# A minibinder against the helix and loop surface of protein 453L

The surface covered by the binder consisted of a short, largely polar helical stretch and several neighbouring loops that offered aromatic side chains and exposed backbone. It belonged to putative thioredoxin-like protein 453L from Iridoviridae. All structures and binding outcomes here were computed by a model, not measured.

Target sequence: MYQQKYFEKPVYYLQRNDFDDNGNLIVPELRNKKVIIMIQANYCGHCTNAKGDYYKAAKYIKELEKNGGTSYKNKVVFATIQADGDEEGEKELNQILDKIKPTFVGFPDYVLYVNGKRIEDDGPPGRNFNNIVNYVMG

Starting 66-residue minibinder: QTKVERFAERIRGMSRDEQIHSAMAKLVVAQRARAAAGGKPDESDESVLSPAEIRELIRYLQSLLQ

Computed backbone of the complex, before any changes:
């Protein structure tokens, strides 16, 4: 049986072909946007609260964009990498994970992309709703 | 220095429980990356571990568990 997906819209499930070989985001839907990525796994039980807060943040930001409450310069997309996903494109992403998040040491983790390029920062200071929202709006 | 040794150095400051979690995550990523490679992995990628390196990572995890 294949792995179940926790997130629904508006969270975007990333696959290998969304990136080039250097870990840049090249897919047209994302390459000109601010993209926060949550790196997670189904087996990671302590990821559960972080996933809930991430999903709430994604829906909140989407609602703000519909009402004109965020900048149009860099529209925000919430995306995820499911490291234990069963789709071939999800499995293949593991091959370039060190290019997507060089400091990755475990789940959950977060990385920000702007206009197709990884941002080298410390990420959100916490996994809860407020920290995620403030991070993407800052 | 091996990929596993570099990884172990990066997590040395974590608690033992966090190191165990981190090593398990590394193992999942490595096993999935190798399975997807179809027998011709690009071992220049830090995320891609050879079978010998996977065995080394398993031994490292075992050392954390004792």
């Amino acid at each position: 049986m294949y792995q179940q997906k926790y997130f629904e819209k508006p969270v975007y499930y990333l696959q290998r072909n969304d990136f080039d070989d250097n870990g840049n985001l090249i897919v047209p839907e994302l390459r000109n946007k601010k993209v926060i990525i949550m790196i997670q796994a189904n087996y990671c039980g302590h990821c559960t609260n972080a996933k809930g807060d991430y999903y709430k943040a994604a829906k909140y930001i989407k609602e703000l964009e519909k009402n004109g409450g965020t900048s149009y310069k860099n529209k925000v997309v919430f995306a995820t990498i499911q490291a234990d996903g069963d789709e071939e494109g999800e499995k293949e992403l593991n091959q370039i994970l060190d290019k997507i998040k060089p400091t990755f040491v475990g789940f959950p983790d977060y990385v920000l992309y702007v206009n197709g390029k990884r941002i080298e920062d410390d990420g959100p200071p916490g996994r809860n709703f407020n920290n995620i929202v403030n991070y993407v709006m800052g | 220095q091996t990929k596993v040794e570099r990884f172990a150095e990066r997590i040395r400051g974590m608690s033992r429980d966090e190191q165990i979690h981190s090593a398990m995550a590394k193992l999942v990523v490595a096993q999935r990356a190798r399975a997807a490679a179809g027998g011709k992995p690009d071992e220049s990628d830090e995320s891609v571990l050879s079978p010998a390196e996977i065995r080394e990572l398993i031994r490292y995890l075992q050392s954390l568990l004792q």

A script chose the changes for each candidate and applied them to the parent, the best binder up to that point.

## Helix 2 and the loop that follows it

The predicted outcome of A33Y/A36E/S47H for engagement of the target was a large loss. In the parent, Ala33 lay against target Asn94 and Gln95, Ala36 lay against target Lys91 and Glu92, and loop residue Ser47 hydrogen-bonded to target Asp98. The candidate could not be placed reliably. Crowding, or repulsion between the new glutamate and target Glu92, may have contributed.

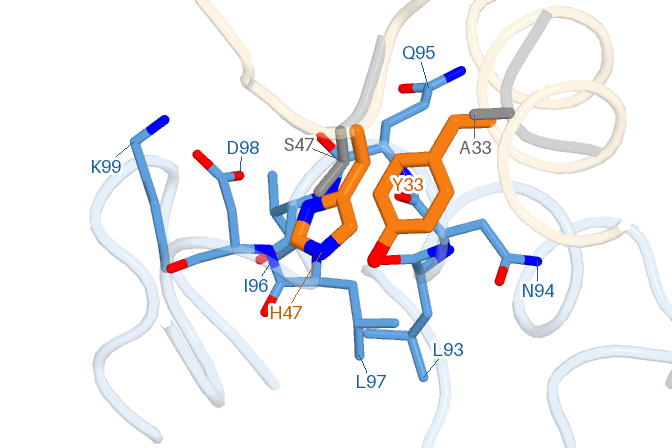
S47H and A33Y laid onto the parent's pose near target Asn94, Gln95 and Asp98, with old side chains gray, new ones orange and target residues blue. In every panel, a dashed line is a polar contact in that particular model; a bond that most other predictions lack is treated as absent in the text.

Our model estimated that S22I/A33K/D45Y sharply diminished binding. The binder gave up the Ser22 hydroxyl, which had bonded to the backbone of target Val105, and the Asp45 salt bridge to target Lys99, while a long side chain replaced its closely packed Ala33. No dependable pose emerged to show which mattered most.

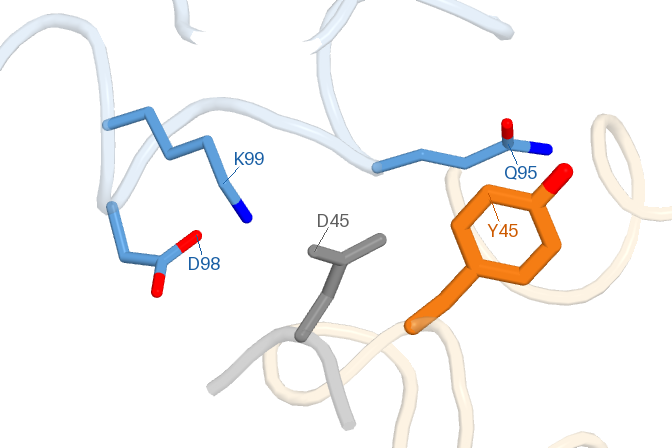
D45Y laid onto the parent's pose beside target Gln95, Asp98 and Lys99.

For the binder in complex with the target, V28F was predicted to be an affinity-enhancing change. Valine at this helix 2 position had touched only target Tyr43, whereas phenylalanine also reached Ala83 and Asp84, probably filling space that the shorter side chain left open. Binder Arg32 also shifted a hydrogen bond from the backbone of target Asp84 to that of Ala83. This candidate became the parent.

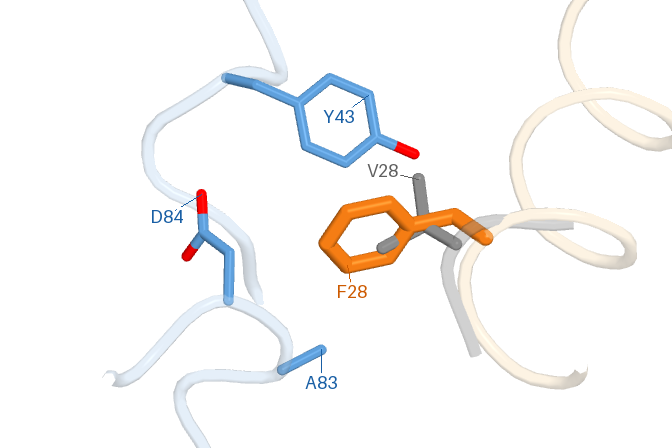
V28F with target Tyr43, Ala83 and Asp84.

The computed outcome of H21D/S47T was a loss of affinity. Binder His21 had rested on target His46 and bonded to the backbone of target Phe107, whereas aspartate made only a hydrogen bond to His46. Binder Thr47 stayed against target Asp98, bonding to its backbone instead of its side chain. The two changes were not separated, and the parent was kept.

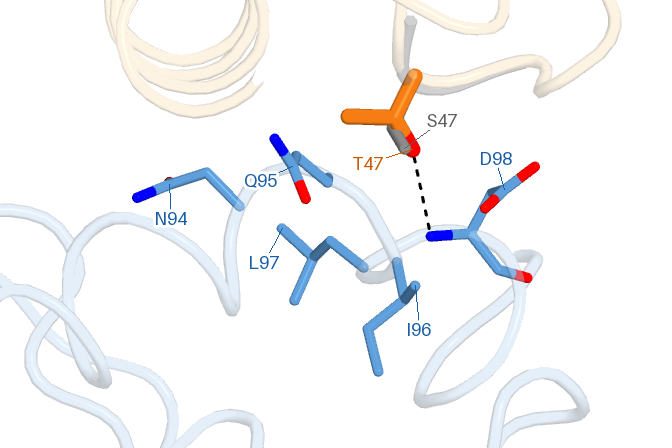
S47T beside the target stretch from Asn94 to Asp98.

The model estimated that S22P/D45I greatly weakened binding, and it settled on no clear pose. The binder's Ser22 hydrogen bond and Asp45 salt bridge were again removed, and proline, which lacks a backbone amide hydrogen, may also have distorted helix 2.

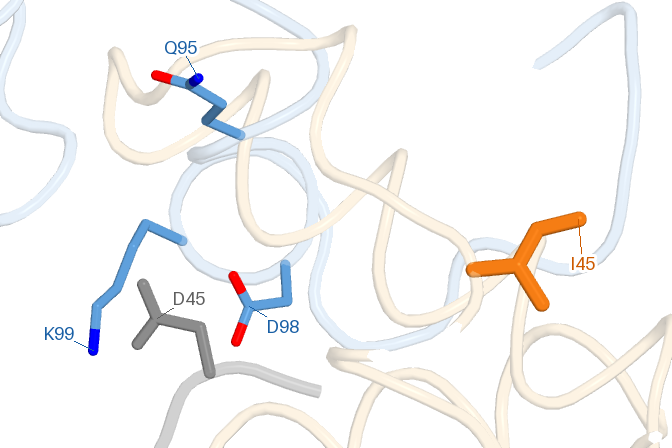
D45I laid onto the parent's pose near target Gln95, Asp98 and Lys99.

In the modelled complex, F28R/A37K was strongly affinity-reducing. The parent's Phe28 had covered target Tyr43, Ala83 and Asp84, and its Ala37 backbone had bonded to target Glu88. The candidate's placement was uncertain, but a flexible, charged arginine was plausibly a poor substitute for the ring, even with an acidic residue nearby.

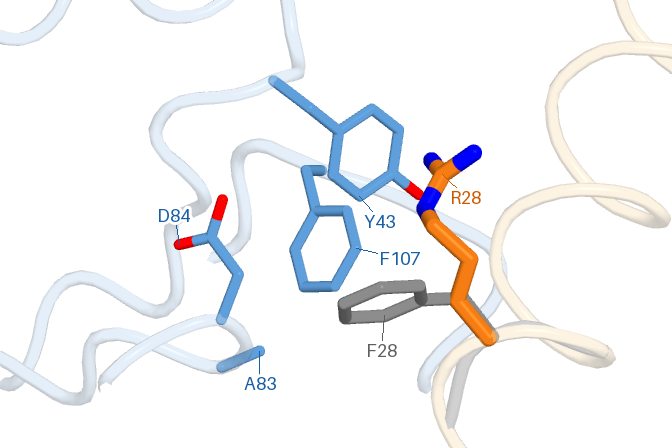
F28R laid onto the parent's pose among target Tyr43, Ala83, Asp84 and Phe107.

## The target helix and its neighbouring loops

The predicted outcome of A8R/D45S/S47T for engagement was a large improvement. Binder Asp45 had paired with target Lys99 but also sat close to the like-charged Asp98, and serine only grazed that area. Binder Thr47 kept a hydrogen bond to target Asp98, added bonds to the backbone of Asn94 and Gln95, and packed against Leu97. Binder position 8 made no lasting contact before or after.

Relief of charge repulsion may have helped the threonine settle against the target helix. S47T had also appeared in a losing candidate, however, and no single change could be credited. All three were carried forward.

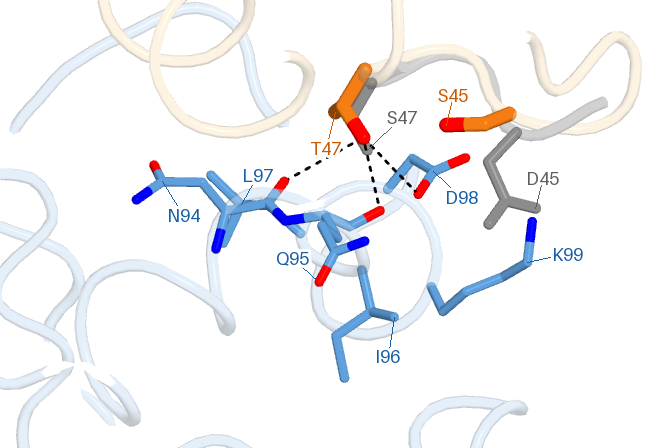
S47T and D45S along the target stretch from Asn94 to Lys99.

Our model estimated that R32Y/S45K diminished binding. Tyrosine preserved the packing of binder Arg32 against target Asp84, Lys91 and Asn94 but lost its hydrogen bonds to the backbone of Ala83 and Gly85, which suggested that bulk alone was insufficient there. The binder loop changed too: Lys45 lay against target Gln95, Glu46 lost its backbone bond to target Asp98, and Thr47 left target Leu97.

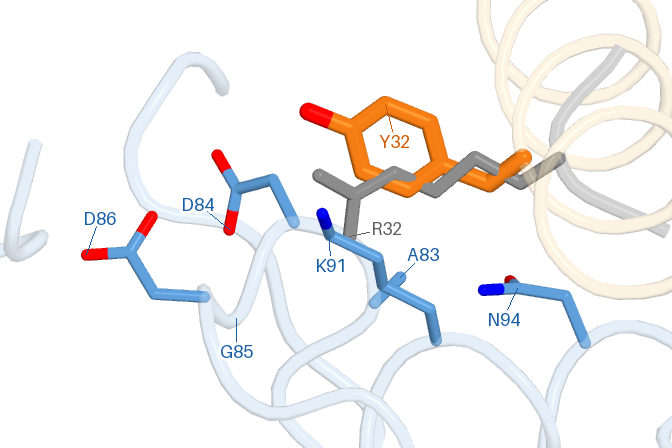
R32Y with target Ala83 to Asp86, Lys91 and Asn94.

S22W was predicted to be a strongly affinity-reducing change, and it yielded no trustworthy complex. Tryptophan probably could not fit where the binder's small serine had approached the backbone of target Val105. This agreed with the earlier isoleucine and proline candidates, which also lacked the hydroxyl.

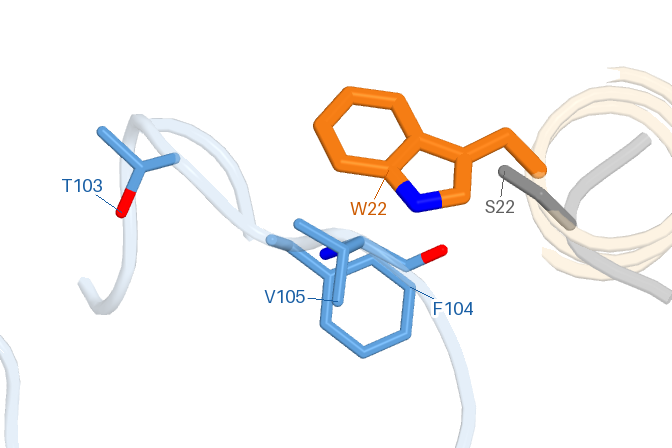
S22W beside target Thr103, Phe104 and Val105.

For A25Y/A37H/S44E, the computed outcome was a large loss of engagement. Binder Ala25 had sat directly against target Phe107, while binder Ala37 and Ser44 only brushed the surface. Crowding by the tyrosine was therefore a reasonable guess, although there was no reliable pose to confirm it.

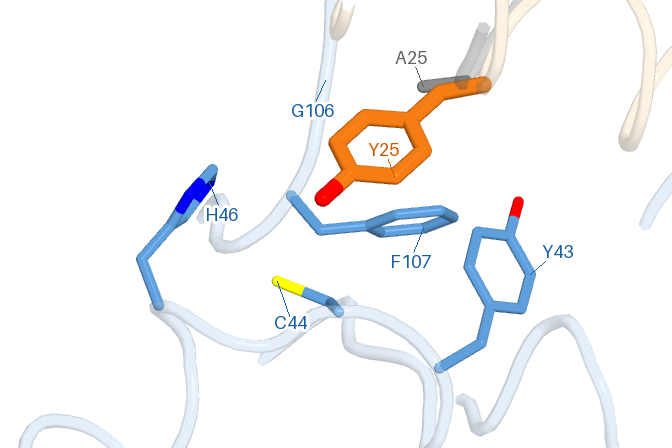
A25Y near target Tyr43, His46 and Phe107.

The model estimated that F28M/E46P greatly diminished binding. Methionine touched the same target residues as the ring, plus Phe107, so a wider reach did not guarantee a better candidate. Proline could not donate the backbone hydrogen bond that binder Glu46 had made to target Asp98, and binder Thr47 lost its hold on target Gln95 and Leu97. Either the disturbed loop or the missing ring could have been responsible.

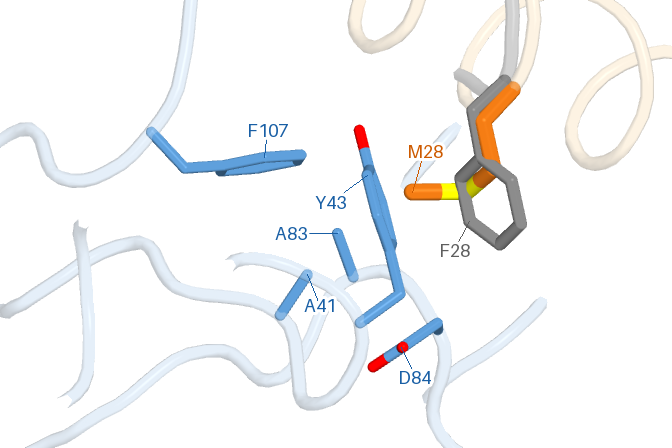
F28M among target Tyr43, Ala83, Asp84 and Phe107.

## Helix 1 and the adjoining face of helix 2

In complex with the target, R10Y/I11Y/V29A was modelled as strongly affinity-reducing. Arg10 and Ile11 of binder helix 1 had both leaned on target Val105, and binder Val29 had met target Asn94 and Leu97. No clear binding mode remained. The tyrosines may have overfilled one patch while alanine left a gap at the other.

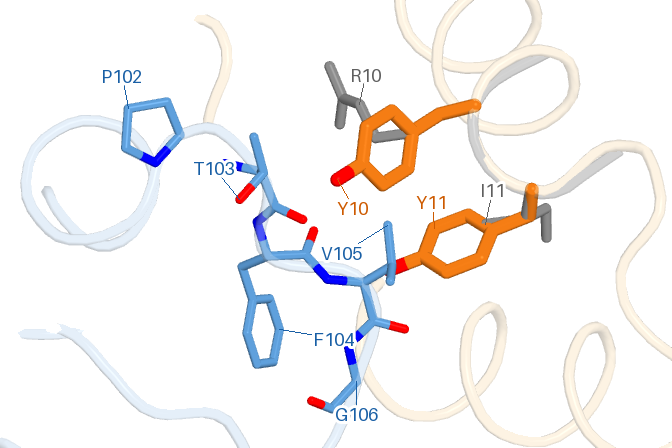
R10Y and I11Y laid onto the parent's pose near target Pro102 to Gly106.

The predicted outcome of H21N was essentially no change in engagement, and the parent was kept. Asparagine replaced the histidine's packing against target His46 with a hydrogen bond, while binder Val29 lost touch with target Asn94. Aspartate had made a similar bond in a losing candidate, hinting that a neutral side chain suited this position better.

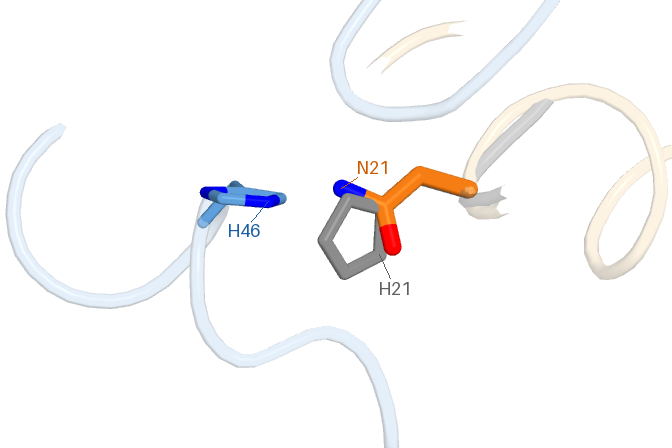
H21N beside target His46.

Our model estimated that R10Y/V29I sharply reduced binding, leaving the pose unresolved. The changes affected the binder's contacts with target Val105 and with target Asn94 and Leu97, respectively. R10Y was shared with the earlier V29A candidate, so the fault could have lain with that tyrosine, with a strict size requirement at binder position 29, or with both.

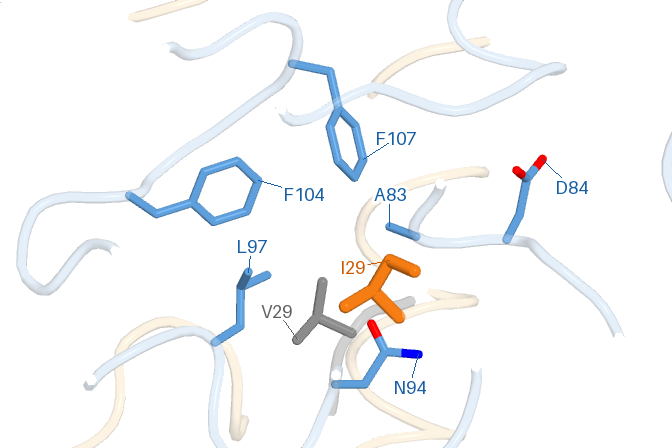
V29I surrounded by target Asn94, Leu97, Phe104 and Phe107.

## The binder loop and the polar contacts of helix 2

S44K/R55Q was predicted to be affinity-enhancing. Binder position 44 only skimmed target Asp98 and Lys99 as either serine or lysine, and position 55 on helix 3 had no steady contact. Binder Phe28 even lost its packing against target Ala83. The contacts did not explain the gain, but both changes entered the parent.

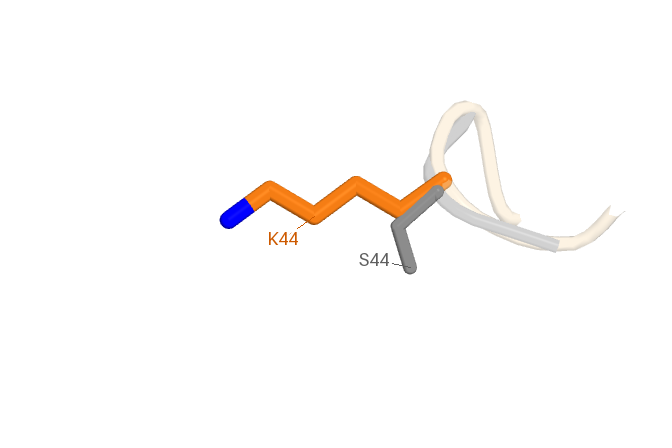
S44K, with no target residue close enough to be drawn.

The computed outcome of H21N/K44E was about the same binding, so the parent stayed. Binder Asn21 both hydrogen-bonded to and packed against target His46, and binder Glu44 remained at the fringe. Tolerance of this charge reversal argued against attributing the previous gain simply to the lysine's positive charge.

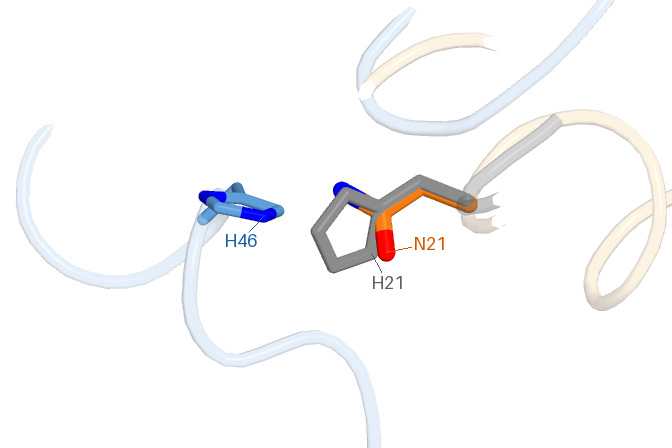
H21N next to target His46.

The model estimated that M24I/R32G weakened binding. Binder Ile24 packed against target Tyr43, which methionine had scarcely reached. Glycine, however, gave up the arginine's bonds to the backbone of target Ala83 and Gly85, its salt bridge to Asp86 and most of its packing. Those losses, perhaps with a less stable helix, seemed to outweigh the new contact.

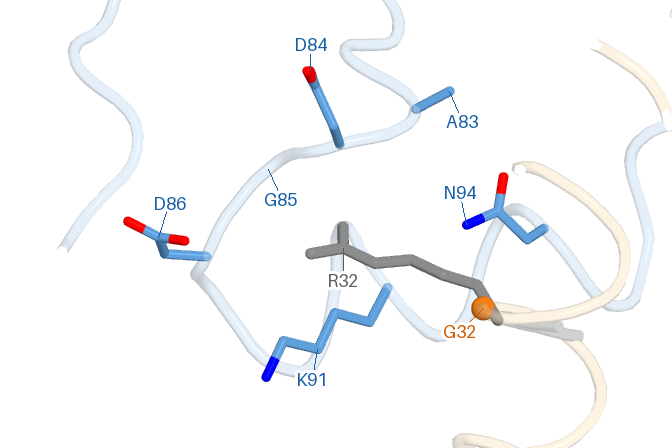
R32G with target Ala83 to Asp86, Lys91 and Asn94.

For the modelled complex, G39S/T47G was affinity-reducing. Binder Ser39 came only faintly into contact with target Glu92 and Gln95. Glycine lost the threonine's bonds to the backbone of target Asn94 and Gln95 and its packing against Leu97, probably loosening the loop despite added contacts from binder Phe28 and Ala33.

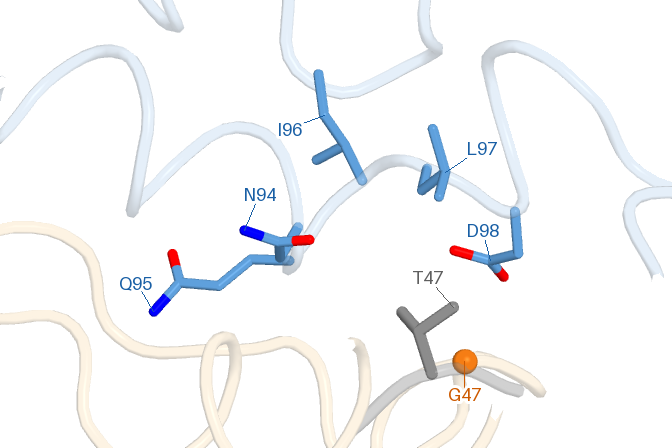
T47G beside the target stretch from Asn94 to Asp98.

The predicted outcome of A25L/R32L/K44Y was a large loss of engagement, with no credible pose. Leucine could not reproduce the polar bonds of binder Arg32, and enlarging binder Ala25 may again have crowded target Phe107. Binder Lys44 had made little contact, but the three effects were not separated.

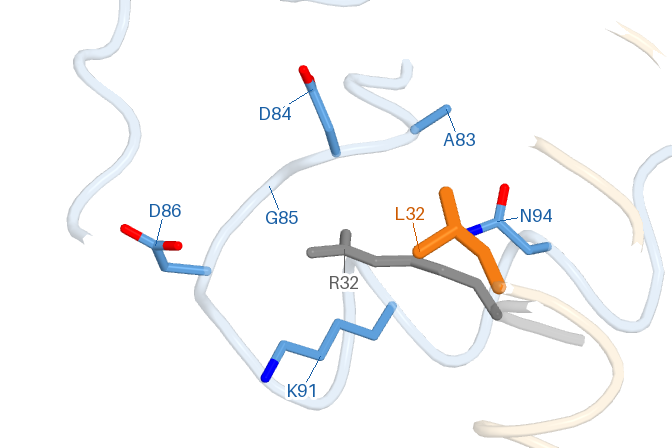
R32L with target Ala83 to Asp86, Lys91 and Asn94.

## The whole interface

The best design was the S44K/R55Q candidate, which carried A8R/V28F/S44K/D45S/S47T/R55Q relative to the start. It was predicted to bind far better than the starting design, and its interface was modelled with confidence.

Final sequence: QTKVERFRERIRGMSRDEQIHSAMAKLFVAQRARAAAGGKPDEKSETVLSPAEIQELIRYLQSLLQ

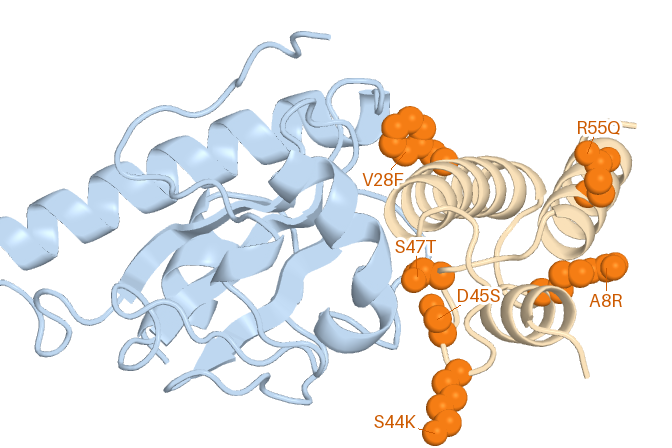
The whole final complex, with the target pale blue, the binder pale orange and side chains that differ from the start as orange spheres.

The predictions favored a binder whose helix 2 placed an aromatic ring at position 28 against target Tyr43 and Asp84, and an arginine at 32 to bond with the target loop from Ala83 to Asp86. Around these, they favored keeping compact binder residues: Ser22 at the backbone of target Val105, Ala25 on target Phe107, Val29 on target Leu97, and Ala33 and Ala36 along the target helix. Binder position 21 accepted histidine or asparagine, and binder Arg10, Ile11 and Met14 covered target Val105. In the binder loop, the preferred combination was a small neutral residue at 45, a free backbone amide at 46 for target Asp98, and a threonine at 47 that could both hydrogen-bond and pack.

The predictions disfavored bulk at binder positions 22, 25 and 33, proline at 22 or 46, tyrosine at 10, and replacement of Phe28, Arg32 or Thr47. Of these warnings, only the one against tryptophan at 22 came from a losing change tested alone, and the rest were inferred from combinations.